The binder in this study covered a patch of a putative adenylate kinase from a Thermoplasmatota archaeon. The patch joined a helical stretch to the protein's C-terminal segment, and it mixed exposed hydrophobic side chains with acidic ones.

Target sequence: MKIALTGTPGVGKTRVSKVLERRGYETLGLNEFIKDMGLRGDKDHNRKTFEVDTEHLKEVYHREKPDFDIVEGHLAHHLSISPTVVLRCAPSELEERMKNKGWDRDKIEENIEAEMLDAILIEALDLCEDVYEIDTTSKDPKEVASEVEDVIDGEVKKYEPGSIDWSEEFLSRQ

Starting minibinder: MTKEEKADELLARYPDANPYMKRKFRLIILAGNGGELSPESEDFFIQMARAMGIDEDEAEEILRQ

Backbone model:
Amino acid sequence: MKIALTGTPGVGKTRVSKVLERRGYETLGLNEFIKDMGLRGDKDHNRKTFEVDTEHLKEVYHREKPDFDIVEGHLAHHLSISPTVVLRCAPSELEERMKNKGWDRDKIEENIEAEMLDAILIEALDLCEDVYEIDTTSKDPKEVASEVEDVIDGEVKKYEPGSIDWSEEFLSRQ
Amino acid sequence: MTKEEKADELLARYPDANPYMKRKFRLIILAGNGGELSPESEDFFIQMARAMGIDEDEAEEILRQ
Repeated sequence: MKIALTGTPGVGKTRVSKVLERRGYETLGLNEFIKDMGLRGDKDHNRKTFEVDTEHLKEVYHREKPDFDIVEGHLAHHLSISPTVVLRCAPSELEERMKNKGWDRDKIEENIEAEMLDAILIEALDLCEDVYEIDTTSKDPKEVASEVEDVIDGEVKKYEPGSIDWSEEFLSRQ
Repeated sequence: MTKEEKADELLARYPDANPYMKRKFRLIILAGNGGELSPESEDFFIQMARAMGIDEDEAEEILRQ
């Protein structure tokens, strides 16, 4: 096992992981793992929400020991995998990506807010030892995949967290 | 004392806390006025307080002012 690839929902984790898969890396989609292992619990068609128990997810993951190079998903930083790479995207571009995919406005606003507040990065820094950031703004998924490969190869200096800050965008939208 | 000044006074008691968390904790206080924050942002704010070792009730008190 080599890396976790995480980030705000909609930031492009799946597109980047598909590029890496075509380059010969074995990838694990964490949402599919959660589904296959029954970790969402039974759906109640009368209930609108359910939660993933991230402590249980971590336990099942380490018990099953799936064979992969890259695990991708917005919960991947809960798995105690080193290194963990957080994909980031400028809020205005992330908003356009989500609109182009037809996401509803409430979902867009929620995810934009999370990205502006560094929600995934902060969670990853709290849970993981080796955390890196990659800015996907105005980048081709192939370029981002090459940057993920830098981290896989141990070339991590330019990906140290702390250089990406959306506070100005957050305040301007208030 | 403003909410911002109360937040700064509180955060000064935690000099070893993650500076990224401190910055966003303060940002949420600056931007938030109670019912204007999403429930997700309020939950995130409390999670940051917990991660920094800040008493959750104390953090919530500042947010609610």

The 65-residue binder met this surface mainly through its second and third helices. Every residue numbered above 65 in what follows belongs to the target. All structures and outcomes came from computer prediction, and none was measured at the bench. Each variant was made from the best design so far, the incumbent, and compared with it.

## Position 21

With arginine in place of Met21, the first variant scored far above the starting design and became the incumbent. Methionine, on the binder's second helix, had rested against the target's Ile122 and Asp126. Arginine kept the Ile122 contact and formed a salt bridge with Asp126, so its long stem and positive tip probably suited this boundary between greasy and acidic surface. The binder's Asn18 also gained a hydrogen bond to Asp126.

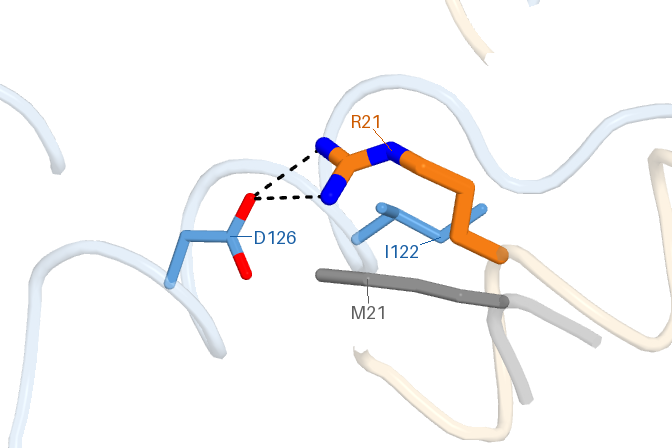
Arginine in place of Met21 beside Ile122 and Asp126, with the old side chain gray, the new one orange and the target's residues blue. In every panel, a dashed line is a polar contact in that particular model; the text follows the consensus of the predictions, so the two can differ.

## Position 41

Alanine in place of Ser41 scored below the incumbent. The serine, on the third helix, had hydrogen-bonded to the target's Glu113, which alanine hardly reached. Losing the hydroxyl was the likely cost, though the binder's Phe44 also lost contact with Ala114.

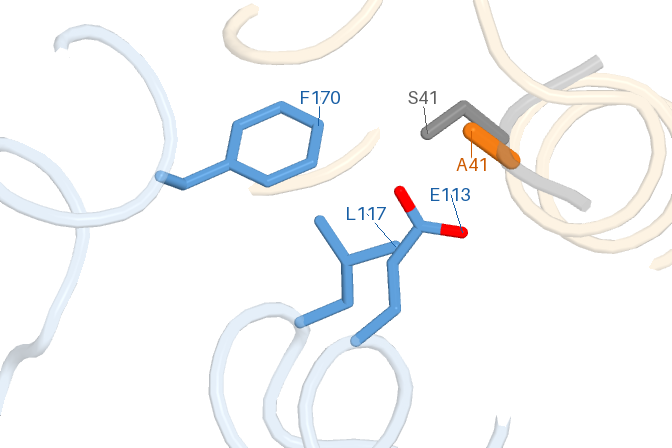
Alanine in place of Ser41, with the target's Glu113, Leu117 and Phe170.

## Positions 27 and 41

Isoleucine in place of Leu27, paired with glycine in place of Ser41, scored far below the incumbent. Isoleucine met the same target residues as leucine (Ser167, Phe170 and Leu171), and glycine bonded to Glu113 through its backbone, so the contacts did not explain the drop. Both new residues generally favor helices less than those they replaced, which may have mattered.

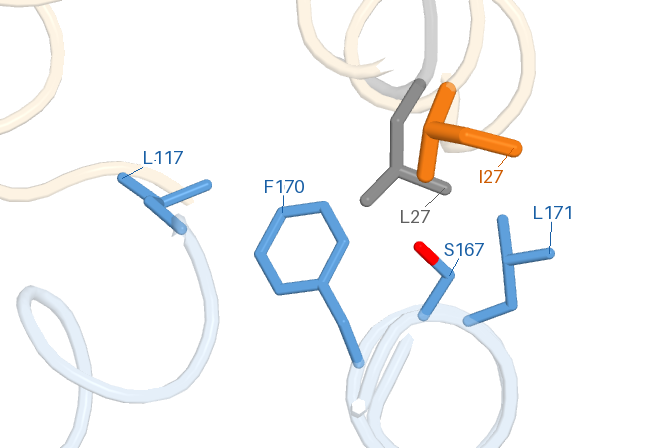
Isoleucine in place of Leu27, with the target's Ser167, Phe170 and Leu171.

## Positions 21, 38 and 44

A variant with histidine in place of Arg21, lysine in place of Ser38 and valine in place of Phe44 fell far below the incumbent. It could not be placed reliably on the target. The original residues had supplied the Asp126 salt bridge, a hydrogen bond to Glu113 and hydrophobic cover for Ala114, Leu117 and Ala119, and disturbing any of these could have contributed.

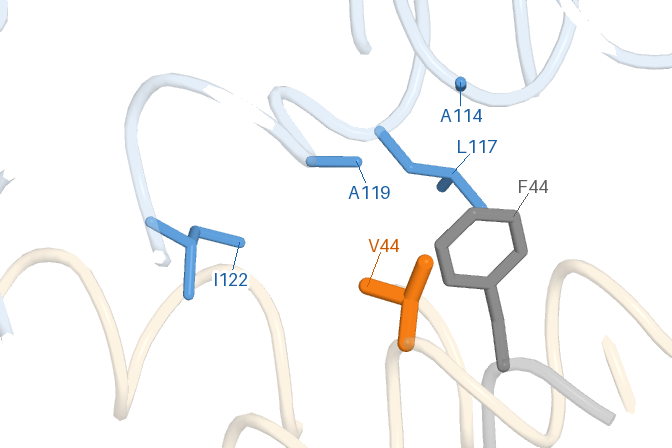
Valine in place of Phe44, with the target's Ala114, Leu117 and Ala119.

## Positions 27 and 31

Threonine in place of Leu27 and leucine in place of Ala31 together scored far below the incumbent, and the binder's position was again uncertain. Both original residues had lain against the target's Phe170 from the second helix. Threonine may have offered too little hydrophobic surface, or leucine may have crowded a spot that fitted alanine.

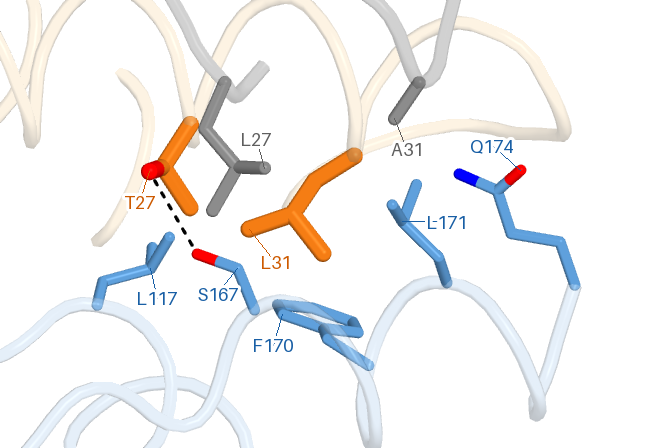
Leucine in place of Ala31 and threonine in place of Leu27, with the target's Phe170, Leu171 and Gln174.

## Positions 18, 20 and 40

Glutamine in place of Asn18, arginine in place of Tyr20 and phenylalanine in place of Glu40 scored above the incumbent, and all three were carried forward. The glutamine, in a loop, kept hydrogen bonds to the target's Asp126 and the backbone of Ile122 while also reaching Leu125. Arginine gave up tyrosine's contacts with Leu125, Pro161 and Gly162. It gained a salt bridge to Asp118 and a hydrogen bond to the Ile164 backbone, although it came near the target's positive Arg88.

On the third helix, Glu40 had sat close to the similarly charged Glu113. Phenylalanine removed that pairing and spread across Glu110, Glu113, Ala114 and Leu117. Each mutation was plausibly useful, but their shares could not be separated.

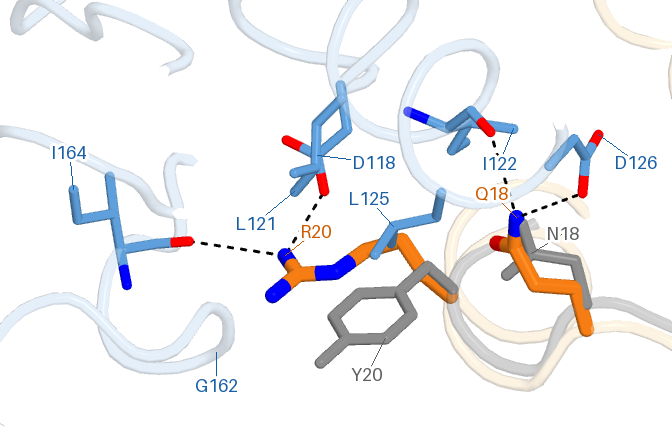
Arginine in place of Tyr20 and glutamine in place of Asn18, with the target's Asp118, Ile122, Leu125 and Asp126.

## Position 27

Glycine in place of Leu27 scored far below the new incumbent. Leucine had nestled against the target's Ser167, Phe170 and Leu171, whereas glycine only grazed the last two. This single mutation showed that Leu27 mattered, probably both for covering that hydrophobic patch and for keeping the helix firm.

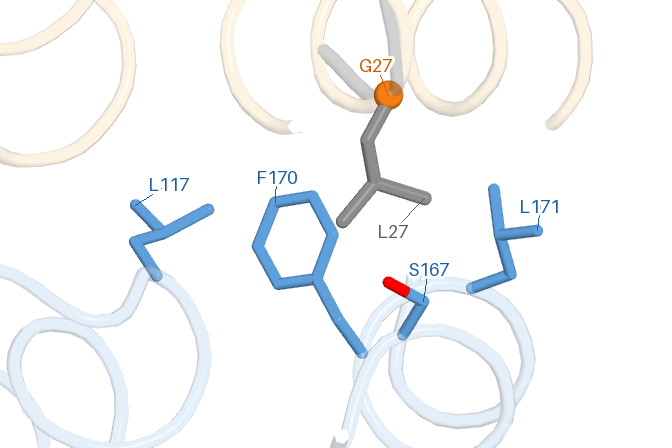
Glycine in place of Leu27, with the target's Ser167, Phe170 and Leu171.

## Positions 18 and 21

Restoring asparagine in place of Gln18 and methionine in place of Arg21 put the variant far below the incumbent. Methionine still touched the target's Ile122 but could not form a salt bridge, and asparagine made no lasting contact. Asp126 thus lost both partners, a likely reason for the fall.

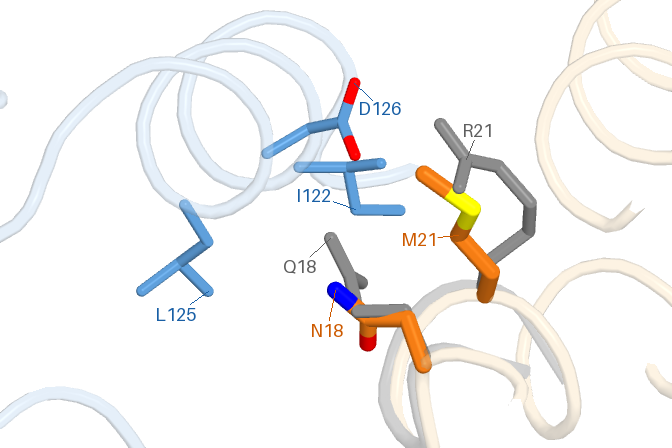
Methionine in place of Arg21 and asparagine in place of Gln18, with the target's Ile122, Leu125 and Asp126.

## Position 37

With glutamine in place of Leu37, the design scored below the incumbent. This loop leucine had only brushed the target's Gln174, so direct contact explained little. The binder's Ile28 lost touch with Phe170, however, suggesting that Leu37 helped to position nearby interface residues.

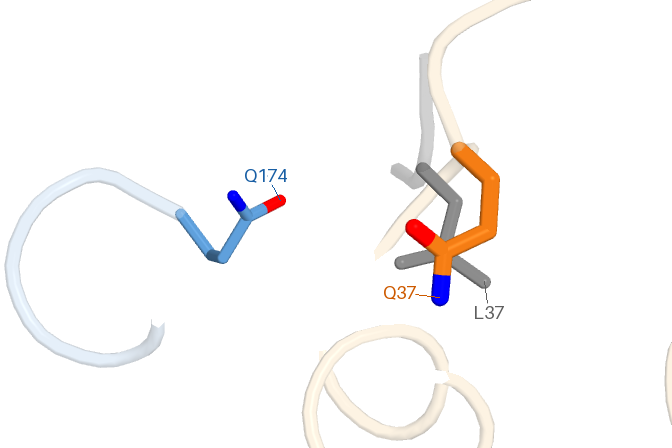
Glutamine in place of Leu37, with the target's Gln174.

## Position 28

Valine in place of Ile28 scored about level with the incumbent and was not kept. The shorter side chain, on the second helix, still met the target's Leu117 but no longer reached Phe170. That contact appeared dispensable, so its loss alone was unlikely to explain the previous result.

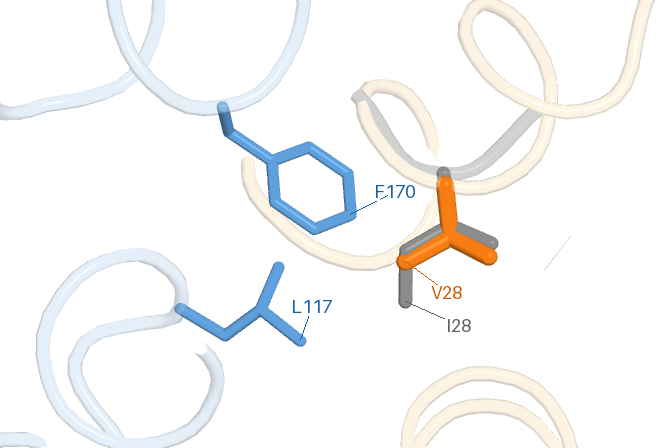
Valine in place of Ile28, with the target's Leu117 and Phe170.

## Positions 20 and 21

The combination of lysine in place of Arg20 and isoleucine in place of Arg21 scored far below the incumbent. Lysine preserved the salt bridge to the target's Asp118, though not the bond to the Ile164 backbone. Isoleucine lost the Asp126 bridge, and the binder's Gln18 lost both its hydrogen bonds. The pattern again pointed toward Asp126, without clearing the lysine.

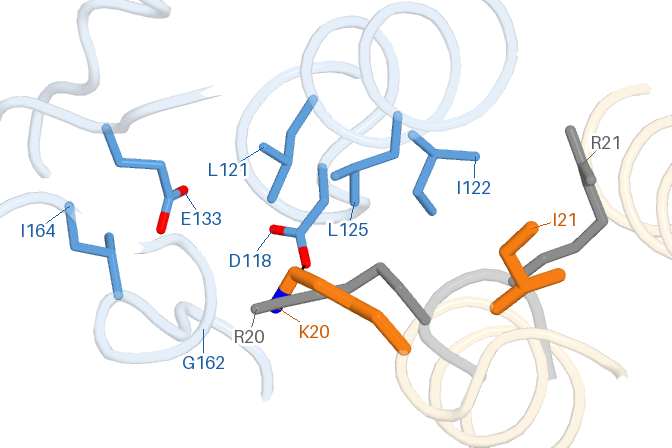
Lysine in place of Arg20 and isoleucine in place of Arg21, with the target's Asp118, Leu121, Ile122 and Asp126.

## Positions 18 and 27

Serine in place of Gln18, along with lysine in place of Leu27, landed far below the incumbent. No dependable arrangement of the complex emerged. Serine may have been too short to reproduce glutamine's hydrogen bonds, and lysine's charge was probably ill suited to the target's Phe170 and Leu171.

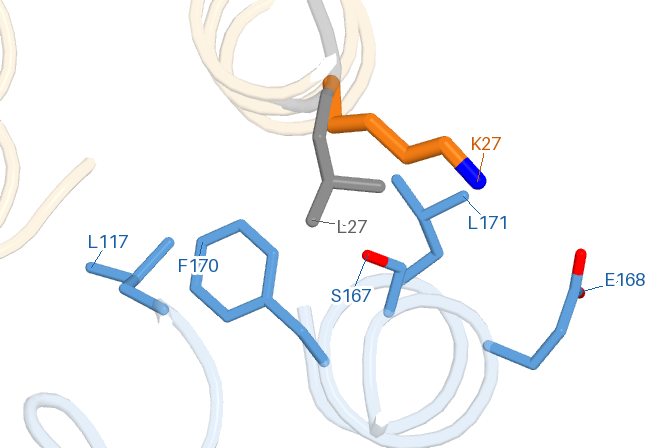
Lysine in place of Leu27, with the target's Ser167, Glu168, Phe170 and Leu171.

## Positions 21 and 44

With tryptophan in place of Arg21 and methionine in place of Phe44, the variant scored far below the incumbent. Methionine retained the contacts with the target's Leu117 and Ala119. Tryptophan lay against Ile122 and Leu125, but the Asp126 salt bridge disappeared along with the hydrogen bonds from the binder's Gln18. Added hydrophobic bulk apparently did not make up for those polar links.

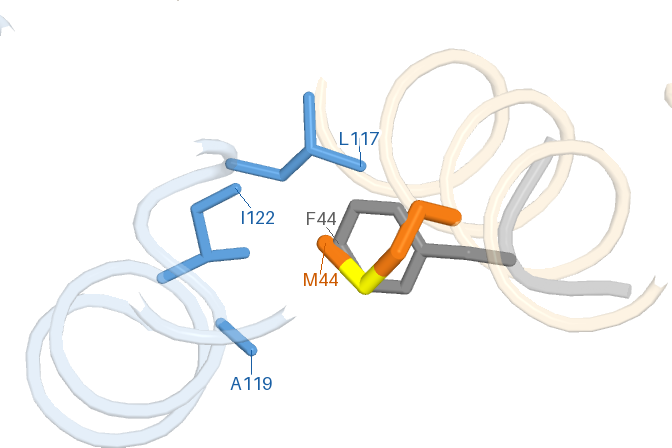
Methionine in place of Phe44, with the target's Leu117, Ala119 and Ile122.

## Positions 28 and 44

Methionine in place of Ile28 and isoleucine in place of Phe44 scored below the incumbent. Methionine kept both target partners, Leu117 and Phe170, while isoleucine held Leu117 but lost Ala119. The shorter reach at position 44 was a plausible cause, though neither mutation was tested alone.

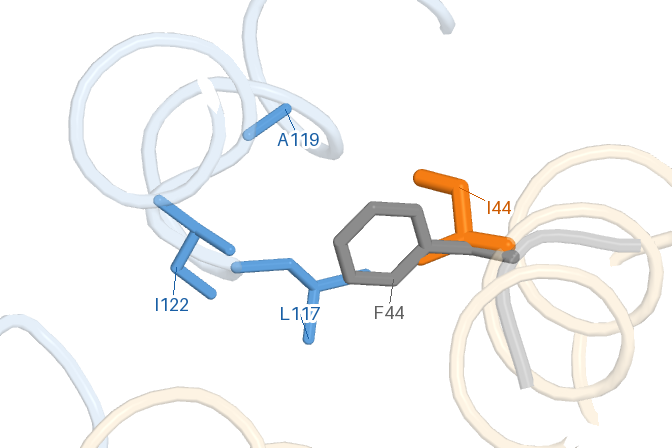
Isoleucine in place of Phe44, with the target's Leu117, Ala119 and Ile122.

## Positions 23 and 48

Lysine in place of Arg23 and glutamine in place of Met48 lifted the design above the incumbent, and both were kept. Neither old residue had been in steady contact with the target. Lysine, on the second helix, formed a salt bridge with Asp165, while glutamine, on the third, only skimmed Ile122. The new charge pair was the more visible explanation, but glutamine may also have helped.

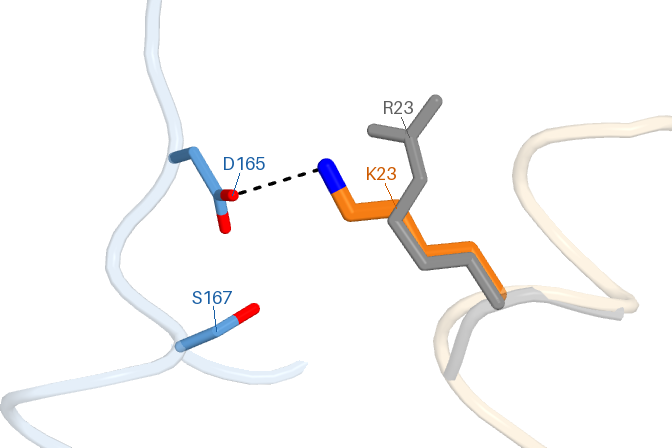
Lysine in place of Arg23, with the target's Asp165 and Ser167.

## Positions 23 and 24

Tyrosine in place of Lys23 and serine in place of Lys24 scored on a par with the incumbent, so both lysines stayed. Lys23 had paired with the target's Asp165, and Lys24 had bridged Asp118 and Asp165 and hydrogen-bonded to Ser167 and the Met116 backbone. In exchange, tyrosine hydrogen-bonded to Asp165 and Ser167, and serine to the Leu117 backbone. These neutral bonds may have offset the lost salt bridges.

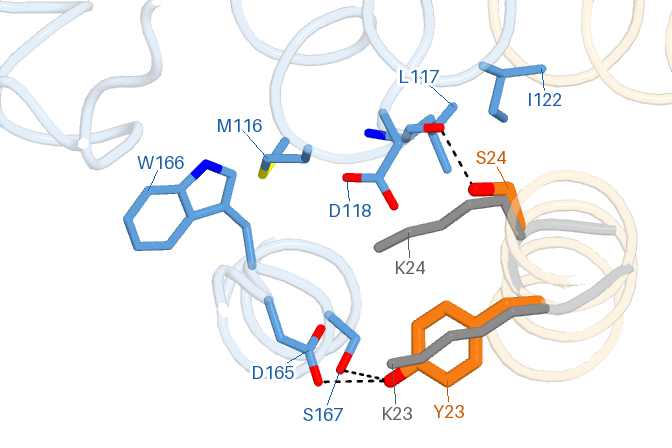
Serine in place of Lys24 and tyrosine in place of Lys23, with the target's Leu117, Asp118, Asp165 and Ser167.

## What the predictions favored

The best design carried Gln18, Arg20, Arg21, Lys23, Phe40 and Gln48. It scored far above the start, and its interface was predicted with confidence.

Final sequence: MTKEEKADELLARYPDAQPRRKKKFRLIILAGNGGELSPFSEDFFIQQARAMGIDEDEAEEILRQ

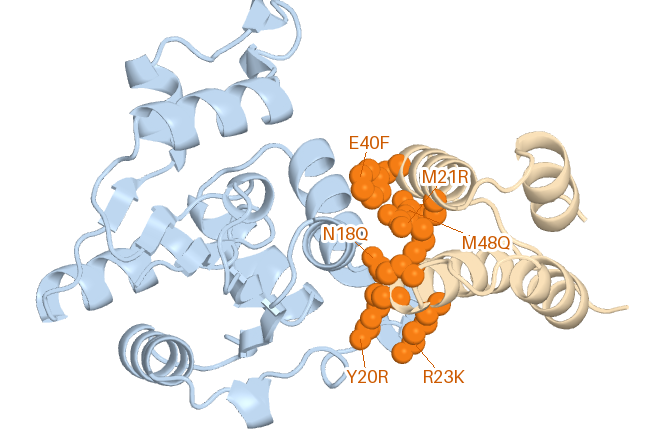
The whole final complex, with the target pale blue, the binder pale orange and the side chains that differ from the start as orange spheres.

The predictions favored a binder that covered the target's hydrophobic patches and gave the nearby acids partners. The clearest polar preference was for Arg21 opposite the target's Asp126, supported by Gln18. Arg20, Lys23 and Lys24 met Asp118 and Asp165, although neutral hydrogen-bond donors at 23 and 24 together did about as well. Ser38 bonded to Glu113, and serine beat alanine at 41, even though Ser41 was not among the final contacts.

On the hydrophobic side, the favored arrangement set the binder's Leu27 against Phe170 and Leu171, with a small Ala31 alongside and isoleucine or valine at 28. Aromatic rings at 40 and 44 covered the surface around the target's Leu117, and leucine was preferred to glutamine at 37. The changes to avoid, judging partly from combined mutations, were removing the positive charge at 21, replacing Leu27 with a small, polar or beta-branched residue, shrinking Phe44, and leaving an acidic side chain beside the target's Glu110 and Glu113.